# Binding a mixed surface on an Acinetobacter dehydrogenase

This site on an anaerobic dehydrogenase from Acinetobacter posed a problem of mixed chemistry. Its strands displayed aromatic and aliphatic side chains, while its loops carried many polar and charged ones. An antibody Fv had to cover the greasy patches and also replace the water it stripped from polar groups.

Target sequence: MKVQYFEGGMYEHMCPGCGYLHYIPVHYPFSNGNQWIFNGNLEKPTFEPIISINEYCNYFIKDGFIEYSVNCRHHLAGCKVELPELKLKNYRA

Starting Fv: VH: EVQLVQSGAEVKKPGSSVKVSCKASGGIFRNSHISWVRQAPGQGLEWMGVIRVYDGYTNYAQKFQGRVTITADESTSTAYMELSSLRSEDTAVYYCAREIDFFDKPGSWGQGTLVTVSS VL: NFMLTQPHSVSESPGKTVTISCTRSSGSIGRQLVQWYQQRPGSAPTTVIYEDKKRPSGVPDRFSGSIDSSSNSASLTISGLKTEDEADYYCQSADGKTFTYVFGGGTKLTVL

Folding the sequences together gives this model.
């Protein structure tokens, strides 16, 4: 799967541009009011609207692909790539 | 608050190994890049290598390739750096430094671990 | 591989302003974020600027960071200098493609 549920109503995905997991609020808004609409497909995720995590990395995710803004501060700026499969972690308490 | 606490000072003989620990608190440890950086007396900061905790991927500075091993244990939120075949010029303060991209937080540094290599 | 070049030392009087440069030898400075660390004698480094120009909580607003793409450099500016600002300062950047971190050589700030 390319995205996975994370606590607090968020979904995680690996960002190949940053090398970090990014967390996308879906079920509850983030502290700054941000919230995304997710199509529920863990293998071909779509999130709306465009994702801007920290001005360093701006992109949208559609049908399991991530497309970066040209203004990103990393080596995949302006590129469209397939989201990597997650290395699964058991989040059971 | 993000904090890194390192293991205590060590005195080692030439030819031995040292393993320094770096326990993290705060943030999401799995989503960390942890660098090890050393500072010889009176010298600047020297990057040794980094681990991406998510998948255990490492990269080492060429100077330390073959002598340094960086690992992480998610169950204890602890990173480790092991330096083998110690020489007197390895006498330094060793720091861990943690960066996370989650929630736009600044990176943090451990307090440092003095390793003295004396014959 | 690239280097970050800083002046070895700078000095200035209390109340004045100092700027410390950090020049990247290859690749664009604007493609990767720049951090600045302060290190007082006998202490671990601490972050004074991250993500080019952001200040962590507790860092005075007299510390500022900037990027100059035309000279391929970053700068740390400290206004209203205080004697407590006397420290070593390091810039740091990365190469995300090769997963490599690079520190500048460090600048000793003396406040006279």
């Amino acid at each position: 799967m390319k995205v996975q549920y994370f606590e607090g109503g968020m979904y995680e995905h690996m960002c190949p541009g940053c090398g970090y997991l990014h967390y996308i609020p879906v079920h509850y808004p983030f502290s700054n009011g941000n919230q995304w609409i997710f199509n529920g497909n863990l293998e071909k995720p779509t999130f709306e609207p465009i994702i801007s995590i920290n001005e360093y990395c701006n992109y949208f995710i559609k049908d399991g692909f991530i497309e970066y803004s040209v203004n990103c501060r990393h080596h995949l700026a302006g590129c469209k790539v397939e989201l990597p499969e997650l290395k699964l972690k058991n989040y059971r308490a | 608050e993000v904090q890194l606490v390192q293991s205590g000072a060590e005195v080692k003989k030439p030819g031995s190994s040292v393993k320094v620990s770096c326990k993290a608190s705060g943030g999401i440890f799995r989503n960390s890049h942890i660098s090890w950086v050393r500072q010889a007396p009176g010298q600047g900061l020297e990057w040794m290598g980094v681990i991406r905790v998510y998948d255990g991927y490492t990269n080492y500075a060429q100077k330390f390739q073959g002598r340094v091993t960086i690992t992480a244990d998610e169950s204890t939120s602890t990173a480790y750096m092991e330096l083998s075949s110690l020489r007197s010029e390895d006498t330094a303060v060793y720091y861990c430094a943690r960066e996370i991209d989650f929630f736009d937080k600044p990176g943090s540094w451990g307090q440092g671990t003095l390793v003295t290599v004396s014959s | 591989n690239f280097m970050l070049t800083q002046p070895h030392s700078v000095s200035e009087s209390p109340g004045k302003t100092v700027t410390i440069s950090c020049t990247r030898s290859s690749g664009s400075i604007g493609r990767q974020l720049v951090q600045w660390y302060q290190q007082r004698p006998g202490s671990a480094p601490t972050t004074v600027i991250y993500e080019d120009k952001k200040r962590p909580s507790g860092v005075p607003d007299r510390f500022s960071g900037s990027i100059d793409s035309s000279s391929n450099s970053a700068s740390l500016t400290i206004s209203g200098l205080k004697t407590e600002d006397e420290a070593d300062y390091y810039c740091q950047s990365a190469d995300g493609k090769t997963f490599t971190y690079v520190f500048g050589g460090g600048t000793k700030l003396t406040v006279l």

All structures and binding outcomes here were predicted by computer, not measured. Numbering is sequential along each chain, with VH and VL marking the antibody's residues. Each mutant was made from the best design so far and compared with it, and only improvements were carried forward.

## The VH loops and VL CDR1

Combining VH N31Q, E99D and F102L made predicted affinity fall sharply. VH N31 had rested against target Y20 and L21 and hydrogen-bonded to the L21 backbone, VH E99 had grazed target Y20, and VH F102 had lain against target Y23. The mutant could not be placed reliably. Glutamine's extra carbon may have displaced the amide, but no single mutation could be blamed.

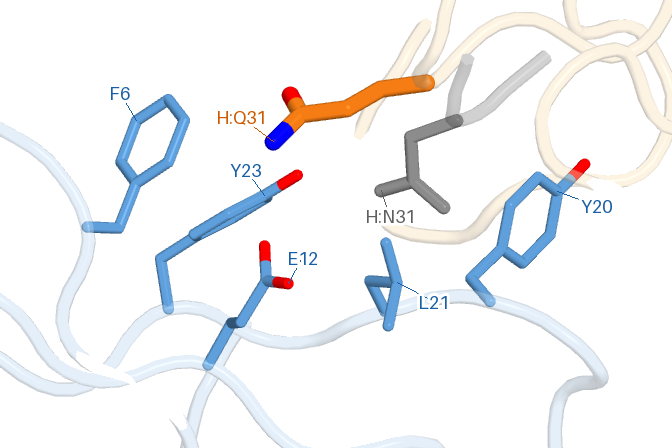
VH N31Q is overlaid on the earlier pose near target Y20 and L21, with the old side chain gray, the new one orange and target residues blue. In every panel, a dashed line is a polar contact in that particular model; the discussion ignores those that don't recur across predictions.

A mutant carrying VH D55W, VH F102V and VL I29W was predicted to bind far worse. The original residues had met target K87, Y23 and, marginally, R73, respectively. No dependable pose emerged, perhaps because two bulky indoles needed room while valine covered less surface than phenylalanine.

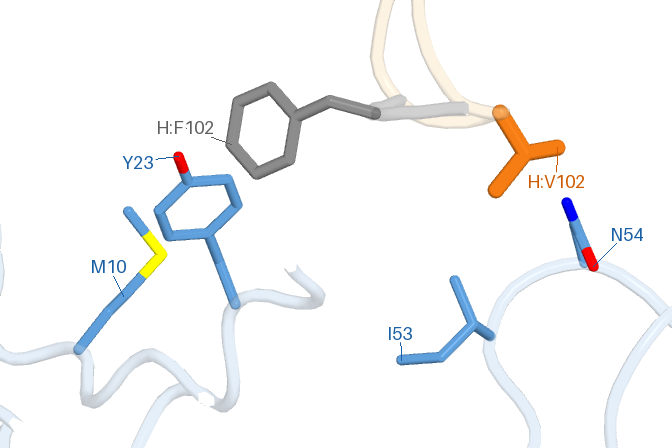
VH F102V is laid onto the earlier pose near target Y23, I53 and N54.

VH D55Y with F103K was expected to hurt greatly. VH D55 had sat against target K87 and VH F103 against target F30, but the new contacts were uncertain. Removing an acid beside a lysine and putting a charge beside an aromatic ring were both plausible costs.

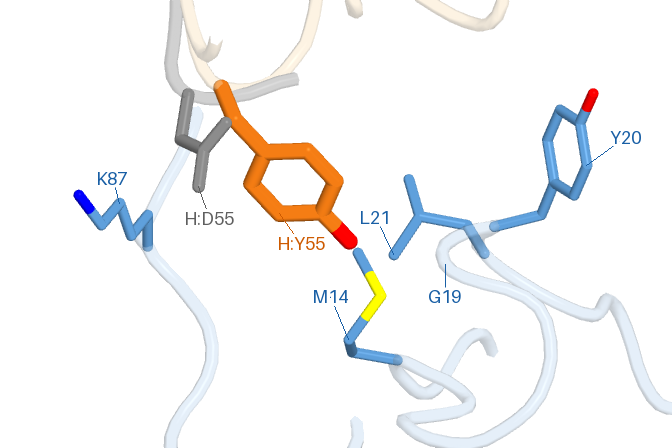
VH D55Y is superimposed on the earlier pose near target M14 and K87.

With VH F103Y and VL G30S, predicted affinity rose. The VH ring, now bearing a hydroxyl, exchanged target F30 for target Y23, while VL S30 kept glycine's backbone hydrogen bond to target R73. The new aromatic pairing may have helped, although the mutations were not separated. Both were carried forward.

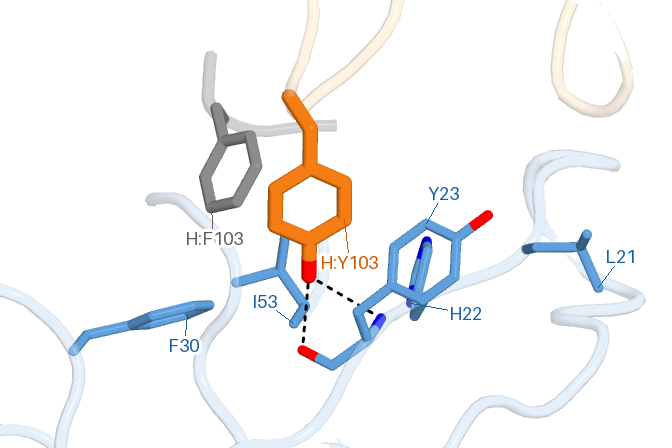
VH F103Y is shown with target Y23, F30 and I53.

## Around target R73

VL S30G and Q32E together left the Fv far less likely to bind, by the model. Both positions had made backbone hydrogen bonds to target R73, and the mutant had no trustworthy pose. Such bonds need no particular side chain, so the contacts did not explain the loss.

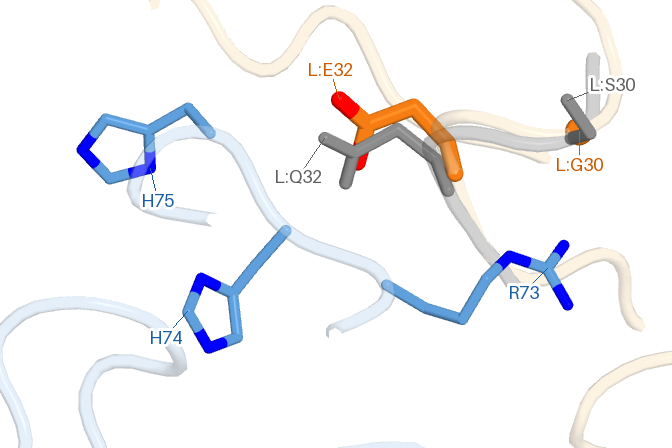
VL Q32E and S30G are overlaid on the earlier pose beside target R73, H74 and H75.

For VH R52H with VL L33Y, predicted affinity was much lower. VH R52 had only brushed target G19, whereas VL L33 had nestled against target Y56 and R73. Tyrosine may have been too large for the leucine's space, but without a reliable structure, loss of the arginine remained another explanation.

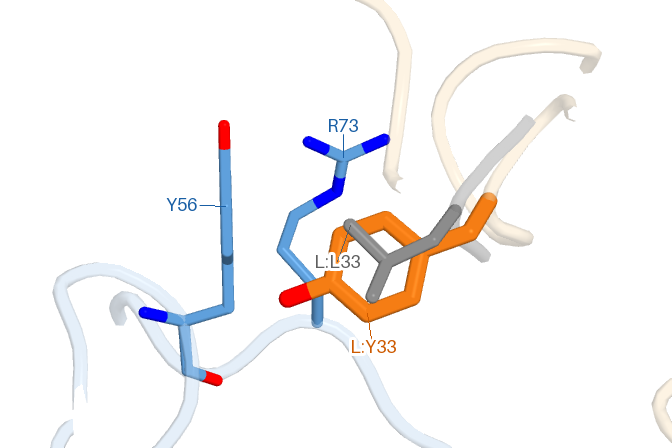
VL L33Y is laid onto the earlier pose beside target Y56 and R73.

## The target strand from G19 to L21

The pair VH R52Y and Y54Q was predicted to bind much worse. VH R52 had made little contact, but VH Y54 had covered target M14, L21 and K87 and hydrogen-bonded to the K87 backbone. The mutant's position was unresolved. Glutamine can form hydrogen bonds, yet it probably could not replace the ring's broad nonpolar face.

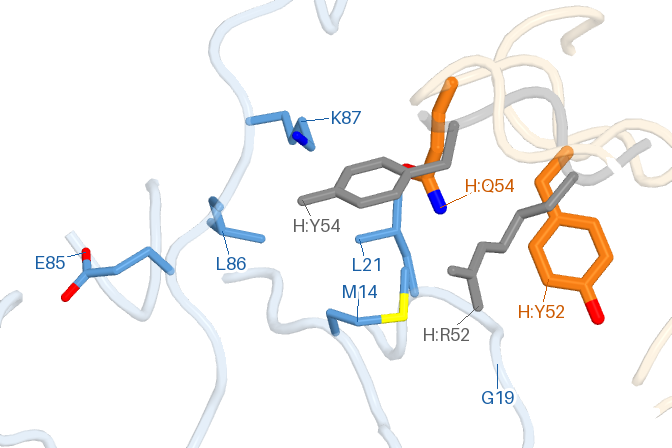
VH Y54Q and R52Y are overlaid on the earlier pose near target M14, G19, L21 and K87.

Introducing VH R30Y, H33N and D101I lowered predicted affinity steeply. VH R30 had formed a salt bridge with target E12 and contacted target K89 and Y91. VH H33 had both touched and hydrogen-bonded to target G19 and Y20, and VH D101 had also met that tyrosine. No convincing pose remained, possibly because so much polar chemistry changed at once.

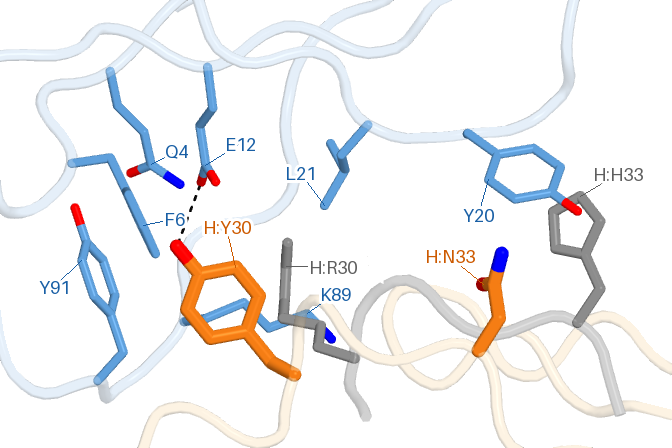
VH R30Y and H33N appear with target E12, Y20, K89 and Y91.

VH H33F plus VL D52K was expected to hurt severely. Phenylalanine lacked the ring nitrogens available to histidine for bonding to target G19 and Y20. Lysine put a positive charge where VL D52 had formed a salt bridge with target R73. Either could explain why the model found no settled arrangement.

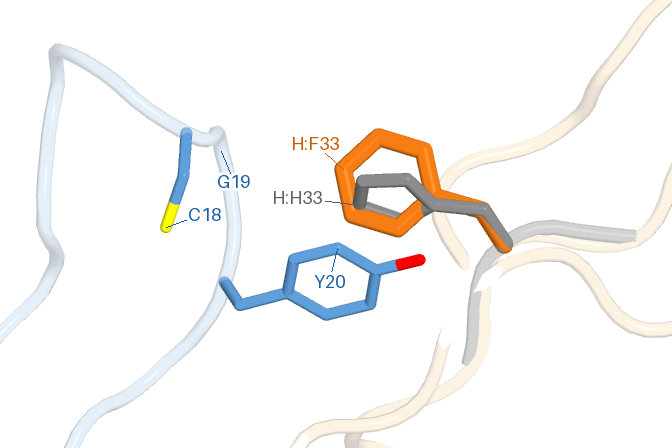
VH H33F is superimposed on the earlier pose beside target C18, G19 and Y20.

## VH CDR2 and VL CDR1

The mutant with VH G56D, VL S30G and VL Q32E was predicted to bind better. Both VL positions kept their backbone bonds to target R73, while VH F102 lost a contact with target H22. The same VL pair had fared badly alone, so the difference lay with VH G56D. Neither glycine nor aspartate held a steady target contact there, though attraction to the target's lysines was one possible reason. All three mutations were kept.

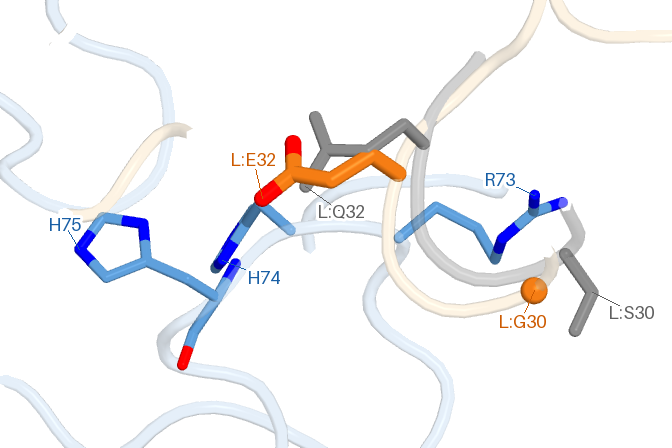
VL Q32E and S30G are shown beside target R73, H74 and H75.

On its own, VH D55Y gave a far lower predicted affinity. Aspartate had lain against target K87, whereas tyrosine lay against target M14. Gains elsewhere, between VH I28 and target Y23 and between VH Y54 and target K87, did not compensate. This suggested that a small acid near the lysine mattered more than added nonpolar contact.

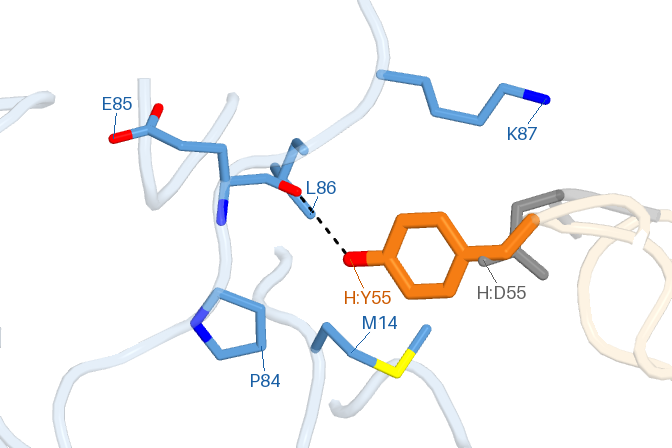
VH D55Y appears with target M14 and K87.

## VH CDR1 and CDR3

With VH N31Y and D101W, the Fv was much less likely to bind, by the model. Both original residues had contacted target Y20, with VH N31 hydrogen-bonding to the target L21 backbone and VH D101 to target H22. The mutant could not be positioned with confidence. Large rings were probably poor substitutes for these compact polar groups.

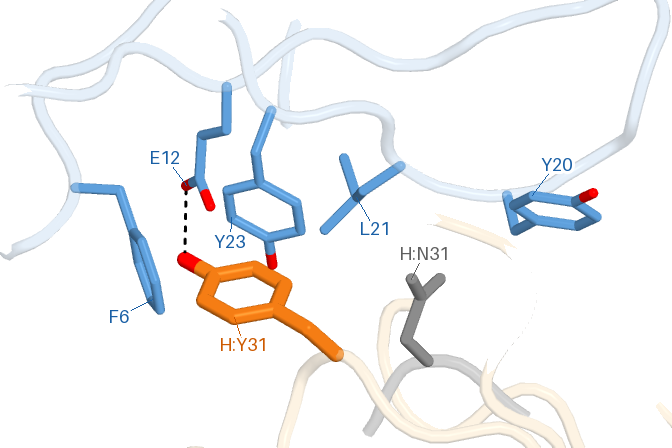
VH N31Y is shown near target Y20, L21 and Y23.

The single mutation VH H33Y caused a large fall in predicted affinity. Histidine had hydrogen-bonded to the target G19 backbone and to target Y20, and tyrosine yielded no credible pose. Together with the earlier asparagine and phenylalanine mutants, this suggested a need for both histidine's compact ring and its bonding geometry.

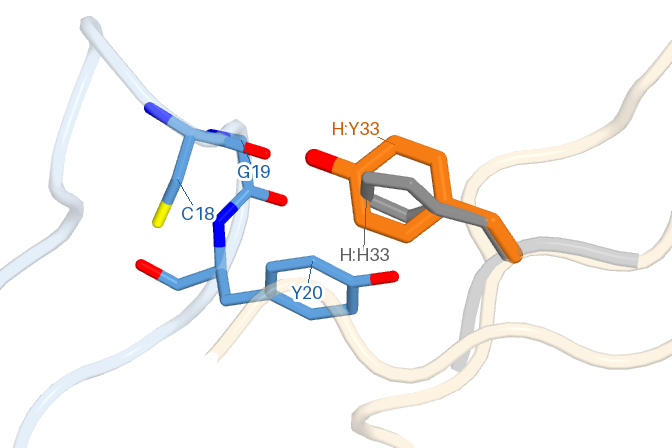
VH H33Y is laid onto the earlier pose near target C18, G19 and Y20.

VH N31S combined with Y103D was predicted to bind far worse. The shorter serine only skimmed target Y20, L21 and Y23 and lost the bond to the L21 backbone. VH position 103 had no stable contact before or after in this comparison. Elsewhere, a backbone bond between VL R31 and target H74 disappeared, so the disturbance may have spread.

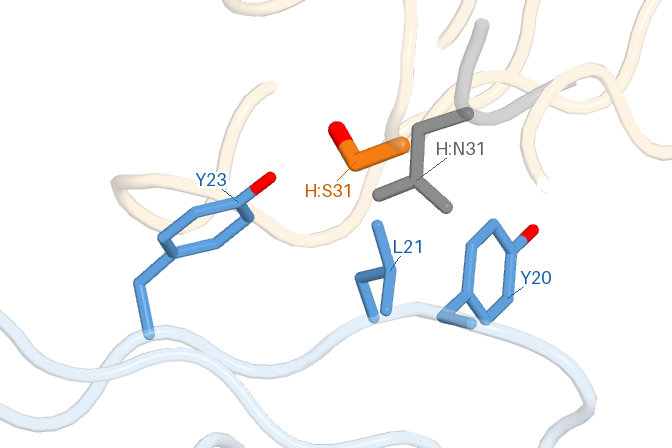
VH N31S appears beside target Y20, L21 and Y23.

Pairing VH R30Y with N31S lowered predicted affinity. Tyrosine gave up the salt bridge to target E12 and leaned on target L21 and K89, while serine again lost asparagine's hydrogen bond. The drop was smaller than for the other serine mutant, perhaps because the ring restored some packing or because VH Y103 remained.

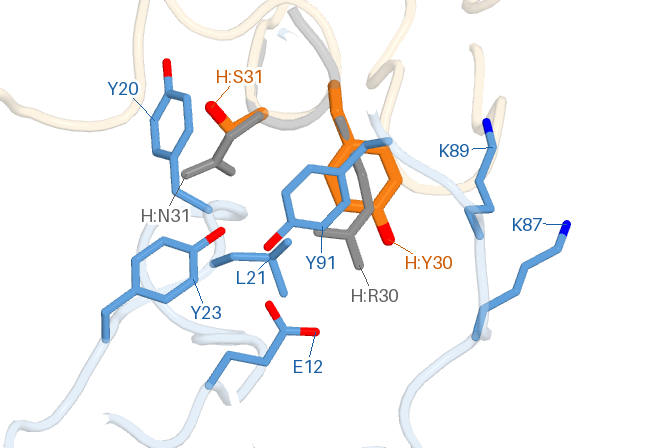
VH R30Y and N31S are shown with target E12, Y20, L21 and K89.

## The CDR2 and CDR3 loops

VH D55L with VL G96M was expected to hurt greatly. Leucine traded aspartate's packing against target K87 for target M14, although it made a backbone hydrogen bond to that lysine. Methionine reached target C18, whereas glycine had grazed target H75. As with VH D55Y, losing the acid may have outweighed new packing, but methionine could also have contributed.

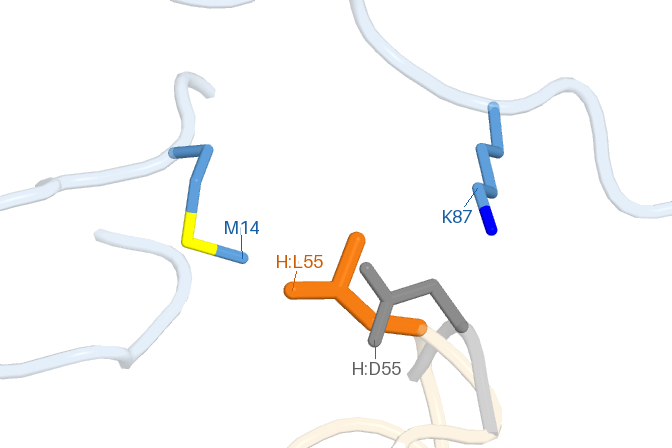
VH D55L appears near target M14 and K87.

VL E51A alone raised predicted affinity. Alanine still touched target Y56, although glutamate's backbone hydrogen bond to it was lost. VL K54 gained a hydrogen bond to that tyrosine, and VH F102 gained a backbone bond to target N54. Trimming the acid may have let neighbors settle closer or eased repulsion from target E55. The mutation joined the best design so far.

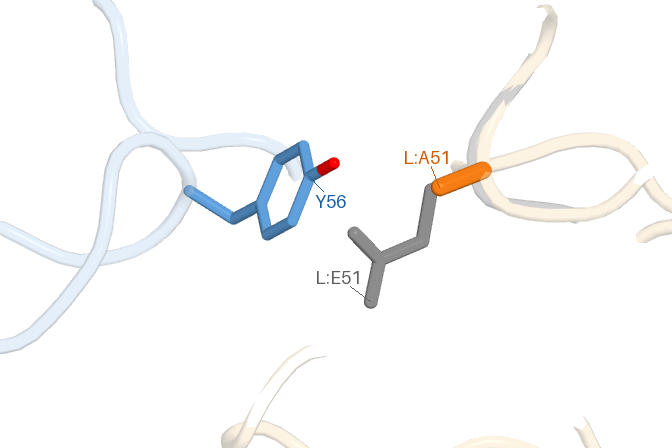
VL E51A is shown beside target Y56.

## Around target C18 and Y20

Together, VH N31D, H33Y and F102E made predicted affinity much lower. VH N31 and H33 had bonded to the target's G19 to L21 strand, and VH F102 had contacted target C18 and N54. No reliable pose was found. VH H33Y had been very costly alone and may have sufficed, leaving the effect of the two acids unclear.

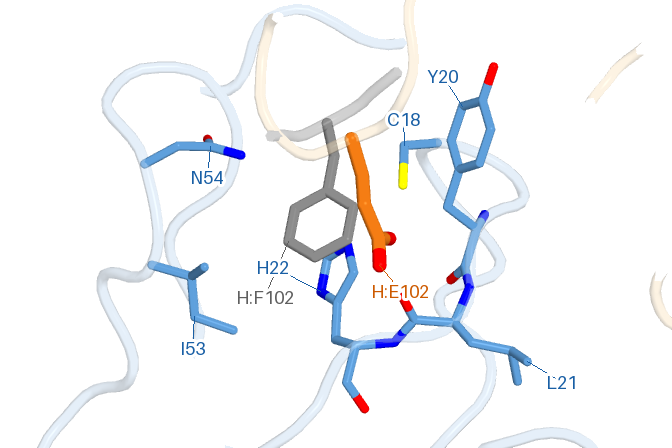
VH F102E is overlaid on the earlier pose near target C18, I53 and N54.

## The interface as a whole

The best design overall carried VH G56D and F103Y with VL Q32E and E51A, and was predicted to bind far better than the start. In its confidently modelled interface, VH D56 formed a salt bridge with target K89, VH Y103 rested on target I53, and VL K54 paired with target E55.

Its sequence: VH: EVQLVQSGAEVKKPGSSVKVSCKASGGIFRNSHISWVRQAPGQGLEWMGVIRVYDDYTNYAQKFQGRVTITADESTSTAYMELSSLRSEDTAVYYCAREIDFYDKPGSWGQGTLVTVSS VL: NFMLTQPHSVSESPGKTVTISCTRSSGSIGRELVQWYQQRPGSAPTTVIYADKKRPSGVPDRFSGSIDSSSNSASLTISGLKTEDEADYYCQSADGKTFTYVFGGGTKLTVL

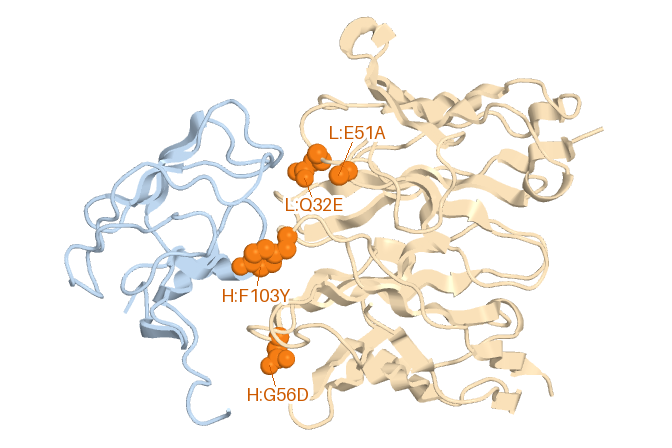
The whole complex is shown with the target pale blue, the Fv pale orange and side chains that differ from the start as orange spheres.

The predictions favored precisely sized polar residues against the target's G19 to L21 strand: histidine at VH 33 and, on evidence from combined mutations, asparagine at VH 31. Nonpolar cover came from rings at VH 54, 102 and 103 and leucine at VL 33, although none was tested alone. Beside target Y56, alanine was preferred to glutamate at VL 51.

The favored design also matched charges, with VH R30 facing target E12, VH D55 beside target K87, VH D56 and E74 facing target K89, and VL D52 facing target R73. By the model, the changes to avoid were resizing the strand-binding residues, breaking these charge pairs, and exchanging the acid at VH 55 for hydrophobic bulk.